# Sequence changes in a nanobody designed against a DUF4404 family protein

The target is a DUF4404 family protein from Gammaproteobacteria.

Target sequence: MVGALDMQKSLAEELAALQEELARASAADPDLLTLVSHVVHDVTTLTAEPLNAGRGKLRARLEAQVGVFESDHPGIAAAIRRVVDALADLGI

Starting nanobody, numbered sequentially along the chain: QVQLVESGGGLVQPGGRLRLSCAASGFIFGLNTMQWYRQSPGTERELVAAIDQFDDSTDYGDSVKGRFTISRDNAKTTVYLEMNSLKPEDTATYYCSAGMAVISYWGRGTQVTVSS

Predicted complex (target, then binder):
């Protein structure tokens, strides 16, 4: 069973994996960096302010991004899902 | 492969100046917050400075505020730490780090020694 420190390490690993997926995909779609920057901003807000009054809205928006990428960039969609799951494991 | 390579450390007298550089590769530089941390023997690693990737806003540890300046050059994928009015208490290994909310990558560090 993974401890609390290992769960934060897991979030760092999943964010690194997202960056790798984005690096592979962005060569073909330069607008992709802009779209993923919104994901990064939402994740940053949630991790910095986990008791934020708007956190439910932020989490819902983050989860919606999986659907946005699912058809054209399934690797990115899967990576965002793993980030969402890692946040949930931290109680966020 | 991710690399963060620090340089510019060395031996300097109290009151001196140094400029550290951290050359970054293998990740999307513009999506990461860049930081400098430091650690001396027997202490916990502490934040020195951070620079946000979206608006270049900066944050500093209390002990270095007003003396150190972090900056970044996106074209060179390099982050800098300008260190002025150095004190013996600034003696430490300085580490560059990067992350997209939490730190994902660490450099190997460069030694700064402030000694009379």
């Amino acid at each position: 069973m993974v401890g609390a420190l290992d769960m934060q390490k897991s979030l760092a690993e999943e964010l690194a994996a997202l960056q790798e997926e984005l690096a592979r995909a962005s060569a073909a779609d330069p607008d992709l960096l802009t779209l993923v920057s919104h994901v990064v901003h939402d994740v940053t807000t949630l991790t910095a302010e986990p008791l934020n009054a708007g956190r439910g809205k932020l989490r819902a928006r983050l989860e919606a991004q999986v659907g946005v990428f699912e058809s054209d960039h399934p690797g990115i969609a899967a990576a965002i899902r793993r980030v969402v799951d890692a946040l949930a494991d931290l109680g966020i | 492969q991710v690399q963060l390579v620090e340089s510019g450390g060395g031996l300097v007298q109290p009151g001196g100046r140094l400029r550290l550089s951290c050359a970054a590769s293998g990740f999307i530089f513009g999506l990461n917050t860049m930081q400098w941390y430091r650690q001396s023997p027997g202490t916990e690693r502490e934040l020195v400075a951070a620079i946000d990737q979206f608006d270049d806003s900066t944050d500093y540890g209390d002990s270095v505020k007003g003396r150190f300046t972090i900056s970044r050059d996106n074209a060179k994928t390099t982050v800098y730490l300008e260190m002025n009015s150095l004190k013996p208490e600034d003696t430490a290994t300085y580490y560059c780090s990067a992350g997209m909310a939490v730190i994902s990558y660490w450099g190997r560090g460069t030694q700064v020694t402030v000694s009379s």

Every structure and effect on binding described here comes from computation, and none has been measured.

## I103V + S104T

Scoring I103V + S104T suggests poorer predicted binding than the starting design, which serves as the baseline. In the binder's CDR3, I103 grazes target A12 and S104 hydrogen bonds to that residue's backbone. The candidate cannot be placed reliably on the target. Both changes are conservative, and the loss cannot be assigned to either one.

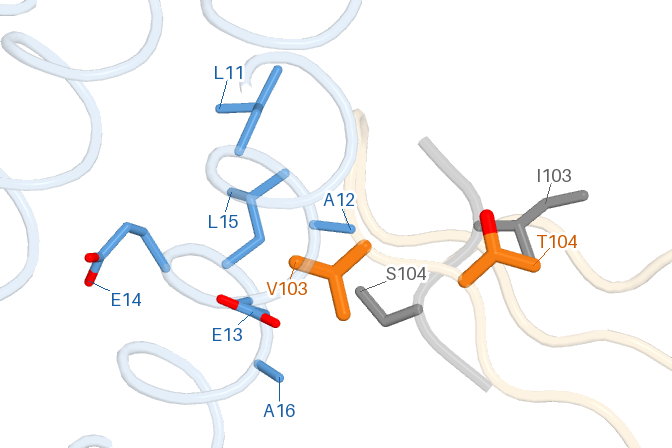
I103V + S104T laid onto the earlier pose beside target L11 to A16, with old side chains gray, new ones orange and target residues blue. The close-ups each come from a single predicted structure, whose polar contacts are dashed; the text goes by what most predictions agree on, which may be fewer bonds.

## L31F + F54M

Against the baseline, the L31F + F54M candidate is predicted to bind far more weakly. Originally, L31 in CDR1 rests against target S37, and F54 in CDR2 against target V40. Both replacements are hydrophobic, yet no dependable binding geometry emerges, which suggests that hydrophobicity alone is not enough here. Neither change is kept.

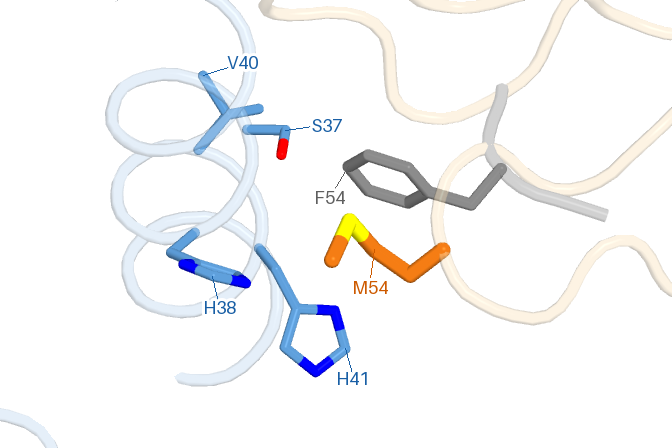
F54M beside target S37, H38, V40 and H41.

## F27L

Engineered into the baseline, F27L loosens predicted binding and is discarded. Binder F27, in CDR1, only brushes target Q19, but with leucine the model no longer settles on a pose. So slight a contact hardly explains the loss. The aromatic ring may instead help shape the loop.

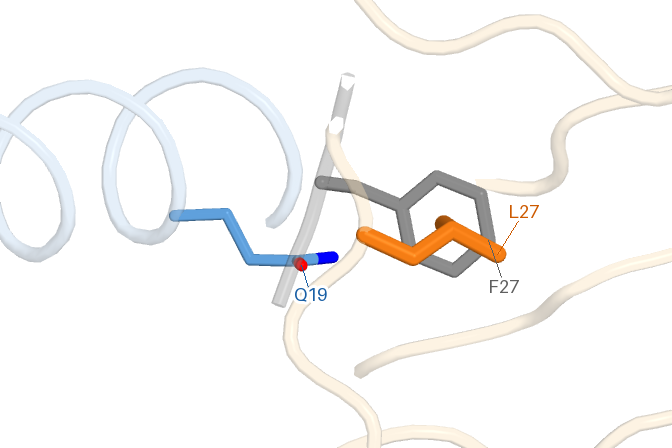
F27L laid onto the earlier pose, near target Q19.

## T33N

Scoring T33N suggests much better predicted binding, and this candidate becomes the baseline. Binder T33, in CDR1, has no stable contact with the target, and the asparagine only just reaches target T44.

More happens elsewhere. Binder I28 and L31 both gain packing against target Q19, and L31 takes over from I28 against target L33. Binder F54 leaves target V40, and binder V102 leaves target L11. The benefit is therefore plausibly indirect, with asparagine altering how CDR1 sits on the target helices.

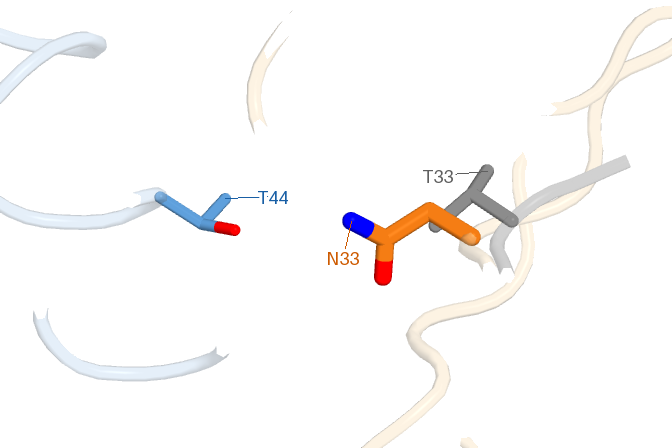
T33N beside target T44.

## N32Y + D56G

Compared with the baseline, N32Y + D56G is predicted to bind more tightly, and both changes are carried forward. In CDR1, Y32 retains the hydrogen bond that N32 makes to target Q19, now from a larger, aromatic side chain. Position 56 in CDR2 makes no lasting contact as either aspartate or glycine.

Binder I28 gains packing against target A23 and binder V102 against target L11 and T47, while binder M100 loses its packing against target Q19. The fit seems to adjust across two loops, but the changes cannot be credited separately.

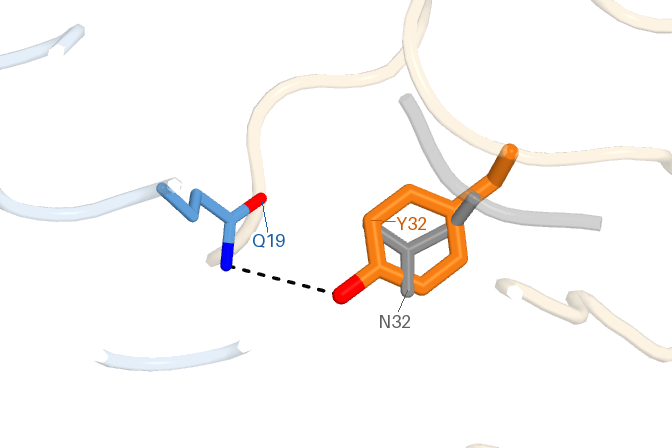
N32Y beside target Q19.

## A101D

Introduced into the baseline, A101D greatly loosens predicted binding and is dropped. Binder A101, in CDR3, lies against target V43, and its backbone hydrogen bonds to target T44. The aspartate candidate has no trustworthy pose. A likely reason is that this close approach suits a methyl group, whereas a carboxylate needs more room and is costly to remove from water.

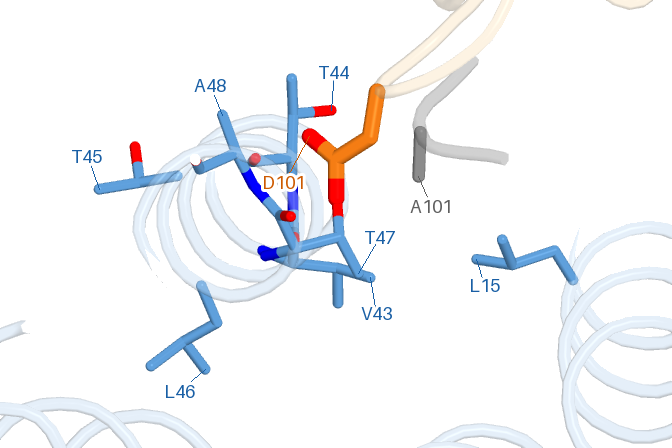
A101D laid onto the earlier pose, with target L15 and V43 to A48.

## G30A + Q53S + F54Y

Scoring G30A + Q53S + F54Y suggests essentially unchanged predicted binding, so the baseline stands. In CDR2, Y54 keeps the packing that F54 now makes against target H38 and H41 and adds a hydrogen bond to H38. The shorter S53, however, loses the glutamine's hydrogen bond to the backbone of target S37. In CDR1, A30 lightly touches target L33, while binder L31 loses contact with target Q19 and V36. These gains and losses may cancel.

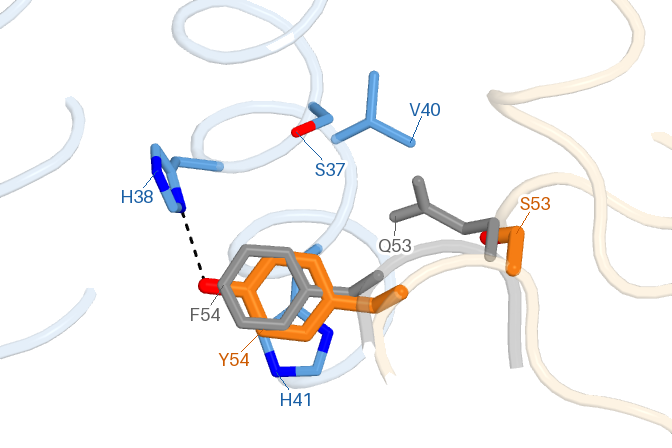
Q53S and F54Y beside target S37, H38, V40 and H41.

## I28M + M100N

Relative to the baseline, I28M + M100N is expected to bind far more weakly and is not retained. In CDR1, I28 contacts target Q19, L22 and A23, and its backbone hydrogen bonds to Q19. In CDR3, M100 lies against target L15 and V40. The candidate's placement is uncertain. Losing the branched isoleucine could spoil the first patch, and a polar amide could be a poor match for the second.

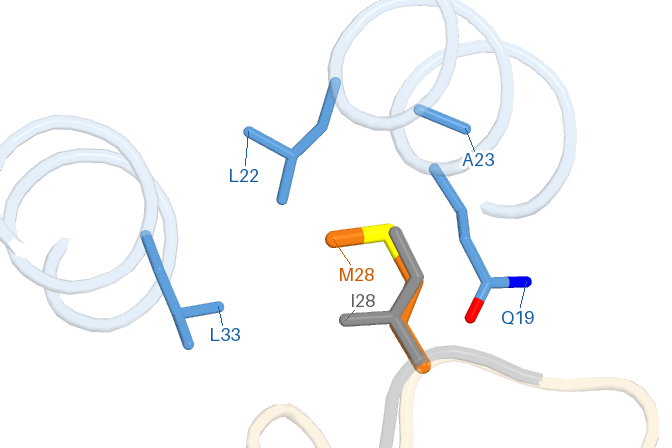
I28M laid onto the earlier pose, with target Q19, L22, A23 and L33.

## I28N + L31H + A101T

Built into the baseline, I28N + L31H + A101T sharply weakens predicted binding and is set aside. Binder L31 normally nestles among target Q19, L22, L33, V36 and S37, next to the patch covered by binder I28, while binder A101 meets target V43. No convincing complex is obtained. All three changes bring polar groups to nonpolar packing positions, a plausible cause, although their individual costs are unknown.

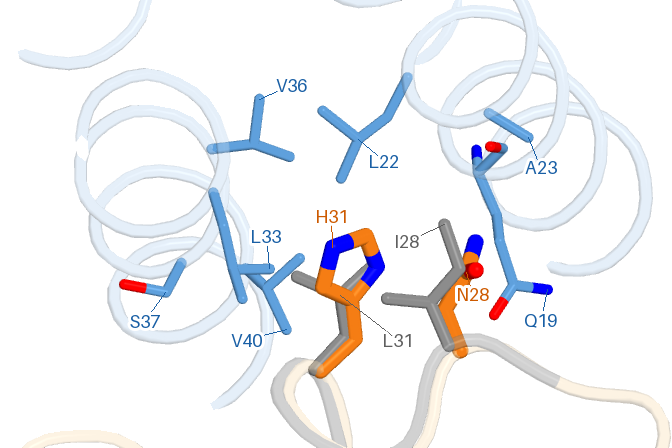
I28N and L31H laid onto the earlier pose, with target Q19, L22, A23, L33, V36, S37 and V40.

## L31R

Scoring L31R suggests far poorer predicted binding, so leucine stays. The surface that binder L31 occupies includes the hydrophobic target residues L22, L33 and V36, and the arginine candidate finds no reliable position. A long, charged side chain probably cannot be buried there without a compensating partner.

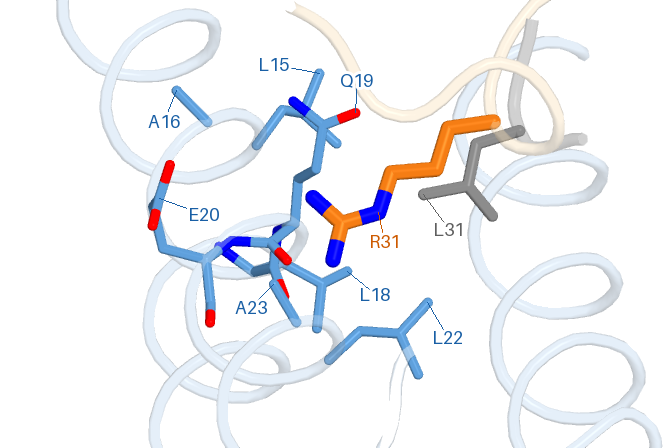
L31R laid onto the earlier pose, with target residues including L15, L18, Q19 and L22.

## V102W

Set against the baseline, V102W is predicted to bind much more weakly and is rejected. In CDR3, V102 fits against target L11, A12 and T47. Tryptophan keeps L11 and T47 and reaches target Q8 and L90, but gives up A12. Reaching more of the target evidently does not ensure a better fit, and the bulky ring may prevent the close seating that valine allows.

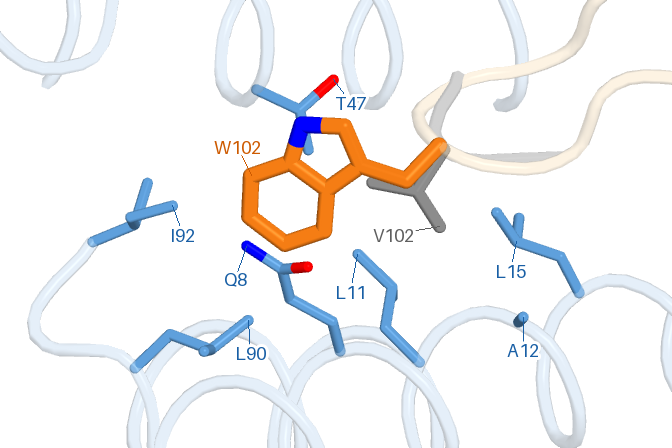
V102W among target Q8, L11, A12, L15, T47, L90 and I92.

## A101Q + V102Y

Engineered into the baseline, A101Q + V102Y greatly loosens modelled binding, and neither change is kept. The small binder residues A101 and V102 hold CDR3 against target L11, A12, V43, T44 and T47. With both enlarged, the binding geometry is unresolved. Crowding would be consistent with the separate results for A101D and V102W.

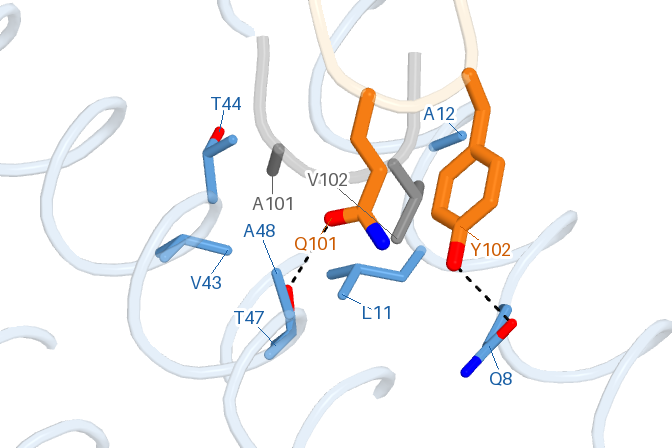
A101Q + V102Y with target residues including L11, A12, V43, T44 and T47.

## G30A

Scoring G30A alone suggests about the same predicted binding, and the baseline is retained. Glycine at this CDR1 position has no persistent target contact. The added methyl group meets target L33, but neighboring binder L31 loses its packing against target Q19, which may offset the new contact.

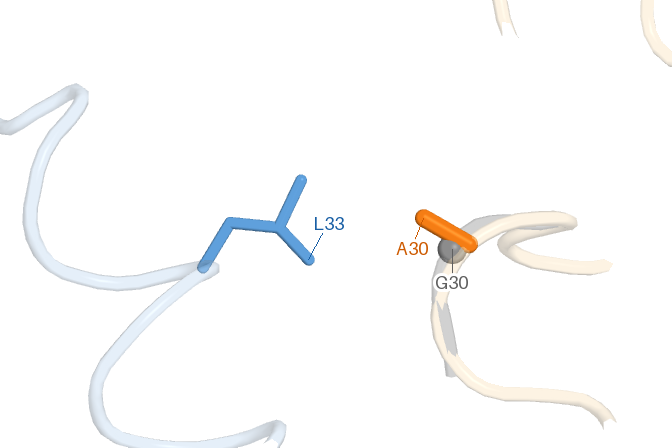
G30A beside target L33.

## G30A + F54Y + G99K

Versus the baseline, G30A + F54Y + G99K is predicted to bind more tightly, and it becomes the new baseline. Binder A30 gains packing against target L33. Binder Y54 preserves the ring contacts with target H38 and H41 and adds a hydrogen bond to H38. Position 99 in CDR3 has no stable target contact before or after.

Unlike G30A + Q53S + F54Y, this candidate keeps binder Q53's hydrogen bond and binder L31's packing, which may let the new contacts count. An indirect contribution from K99 is also possible, so no single change takes the credit.

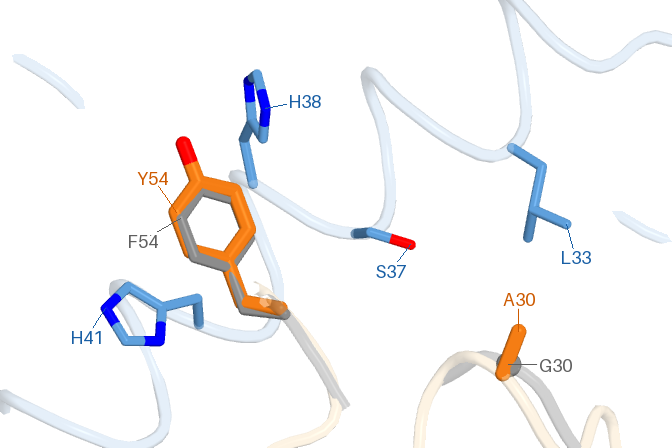
G30A and F54Y with target L33, S37, H38 and H41.

## I28S

Placed in the baseline, I28S severely weakens predicted binding and is discarded. Binder I28 covers target Q19, L22 and A23, and with serine the model yields no dependable pose. Serine could in principle still make the backbone hydrogen bond to Q19, so the result points to the importance of isoleucine's hydrophobic side chain.

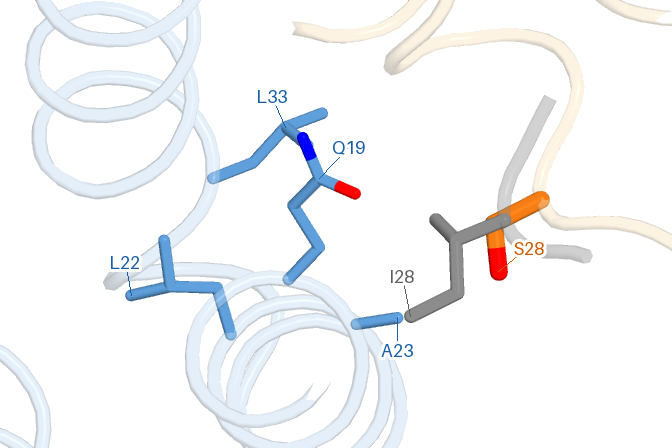
I28S beside target Q19, L22, A23 and L33.

## F27N

Scoring F27N suggests poorer predicted binding, and phenylalanine is retained. Whereas binder F27 only skims target Q19, N27 lies against target A23 and hydrogen bonds to its backbone. Binder I28 and M100 gain packing against target L33 and Q19, respectively, and binder Q53 gains a hydrogen bond to target S37.

In exchange, I28 loses its backbone hydrogen bond to target Q19, binder A30 leaves target L33, and M100 leaves target L15. The interface appears to shift into a less favorable arrangement. As with F27L, this fits a structural role for the ring.

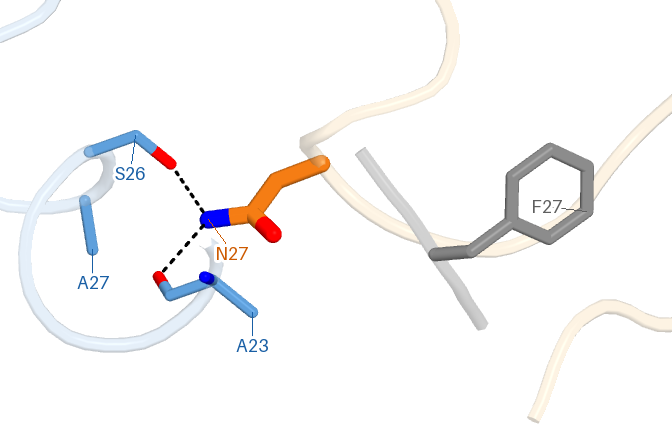
F27N, with the old binder laid onto the new pose, beside target A23, S26 and A27.

## A30N + L31F + Q53T

Compared with the baseline, A30N + L31F + Q53T is expected to bind more weakly and is not adopted. Binder F31 keeps all of leucine's partners and adds target V40, while binder I103 gains target L15. However, N30 loses the packing against target L33, T53 loses the hydrogen bond to the backbone of target S37, and binder I28 leaves target A23. These losses may outweigh the added packing, although the larger ring could itself carry a cost.

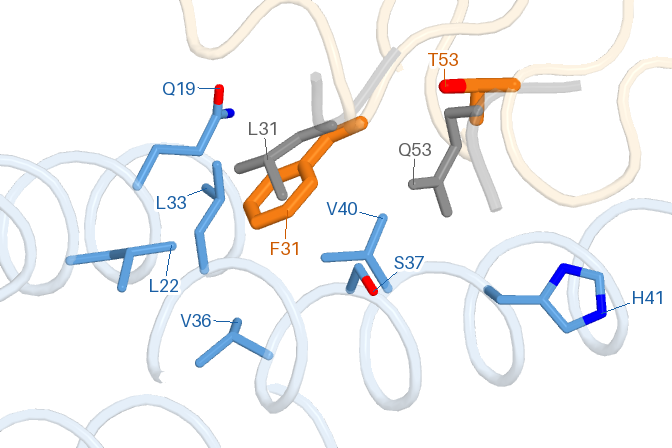
L31F and Q53T with target Q19, L22, L33, V36, S37, V40 and H41.

## Y54P + S57K + M100I

Introduced into the baseline, Y54P + S57K + M100I greatly loosens predicted binding and is dropped. In CDR2, P54 still touches target H38 and H41 but lacks tyrosine's hydrogen bond, and position 57 makes no steady contact either way. In CDR3, I100 keeps target V40 but loses target L15, perhaps because it has less reach than methionine.

Binder I28 also loses target A23 and its hydrogen bond to target Q19, and binder V102 loses target L11. The disruption spans all three loops and cannot be traced to one change.

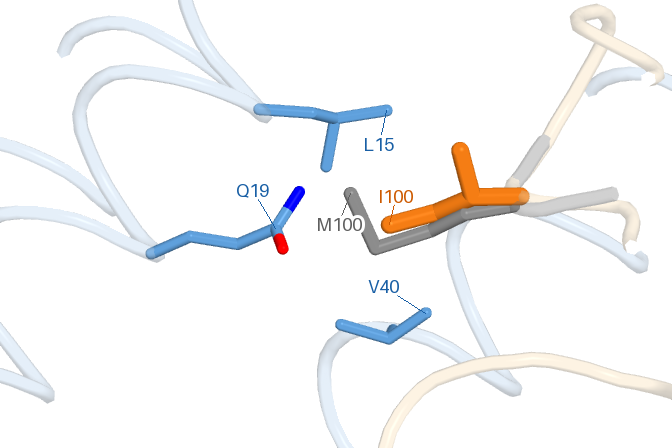
M100I beside target L15, Q19 and V40.

## Q53S + M100L + V102Y

Scoring Q53S + M100L + V102Y suggests much poorer predicted binding, leaving the baseline in place. The changes affect the hydrogen bond to target S37, the methionine spanning target L15 and V40, and the valine against target L11, A12 and T47. No reliable pose shows what replaces these contacts. Bulk at binder position 102 is a reasonable suspect given V102W, but the other changes may contribute.

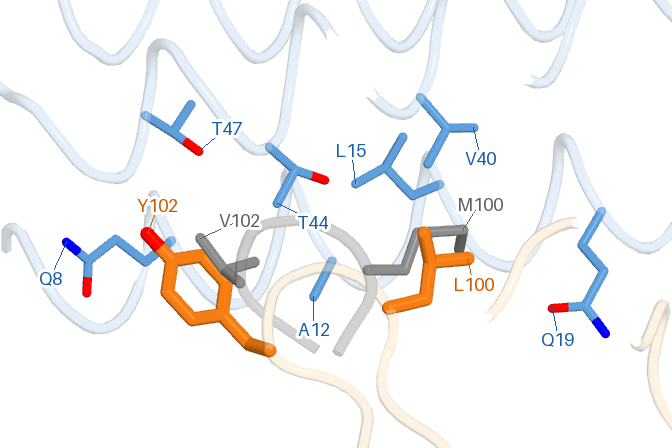
M100L and V102Y with target Q8, A12, L15, Q19, V40, T44 and T47.

## G30A + N32Y + T33N + F54Y + D56G + G99K

The best design overall carries these six changes. Its interface is modelled with confidence, and it is predicted to bind far better than the starting nanobody.

Final sequence: QVQLVESGGGLVQPGGRLRLSCAASGFIFALYNMQWYRQSPGTERELVAAIDQYDGSTDYGDSVKGRFTISRDNAKTTVYLEMNSLKPEDTATYYCSAKMAVISYWGRGTQVTVSS

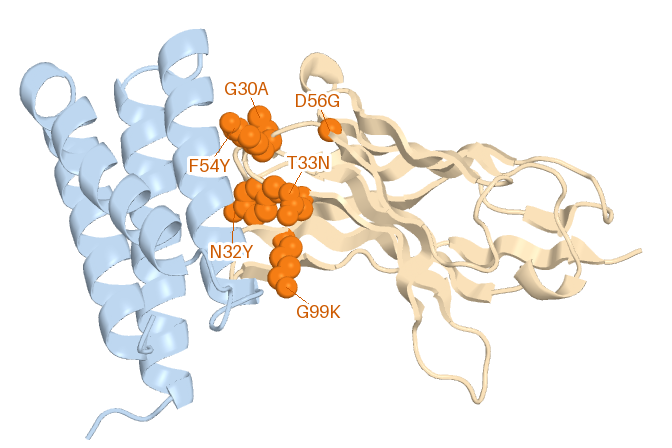
The whole final complex, with the target pale blue, the binder pale orange and side chains that differ from the start as orange spheres.

## What the target wants from a binder

In CDR1, the predictions favor branched hydrophobic residues: I28 against target Q19, L22 and A23, and L31 against the patch around target L22, L33 and V36. Target Q19 hydrogen bonds with binder Y32 and the backbone of I28. Binder F27 and N33 are preferred despite minimal direct contact, and T33N is the only change that gives a large predicted gain alone.

In CDR2, the favored combination is a glutamine at 53, long enough to reach the backbone of target S37, and a tyrosine at 54 against target H38 and H41, although neither is tested in isolation. In CDR3, the predictions favor a long, nonpolar M100 spanning target L15 and V40, a small A101 at target V43 and T44, and a compact V102 at target L11, A12 and T47.

They disfavor polar replacements at binder position 28, charge at 31 or 101, large aromatic rings at 102, and new contacts gained at the expense of this core.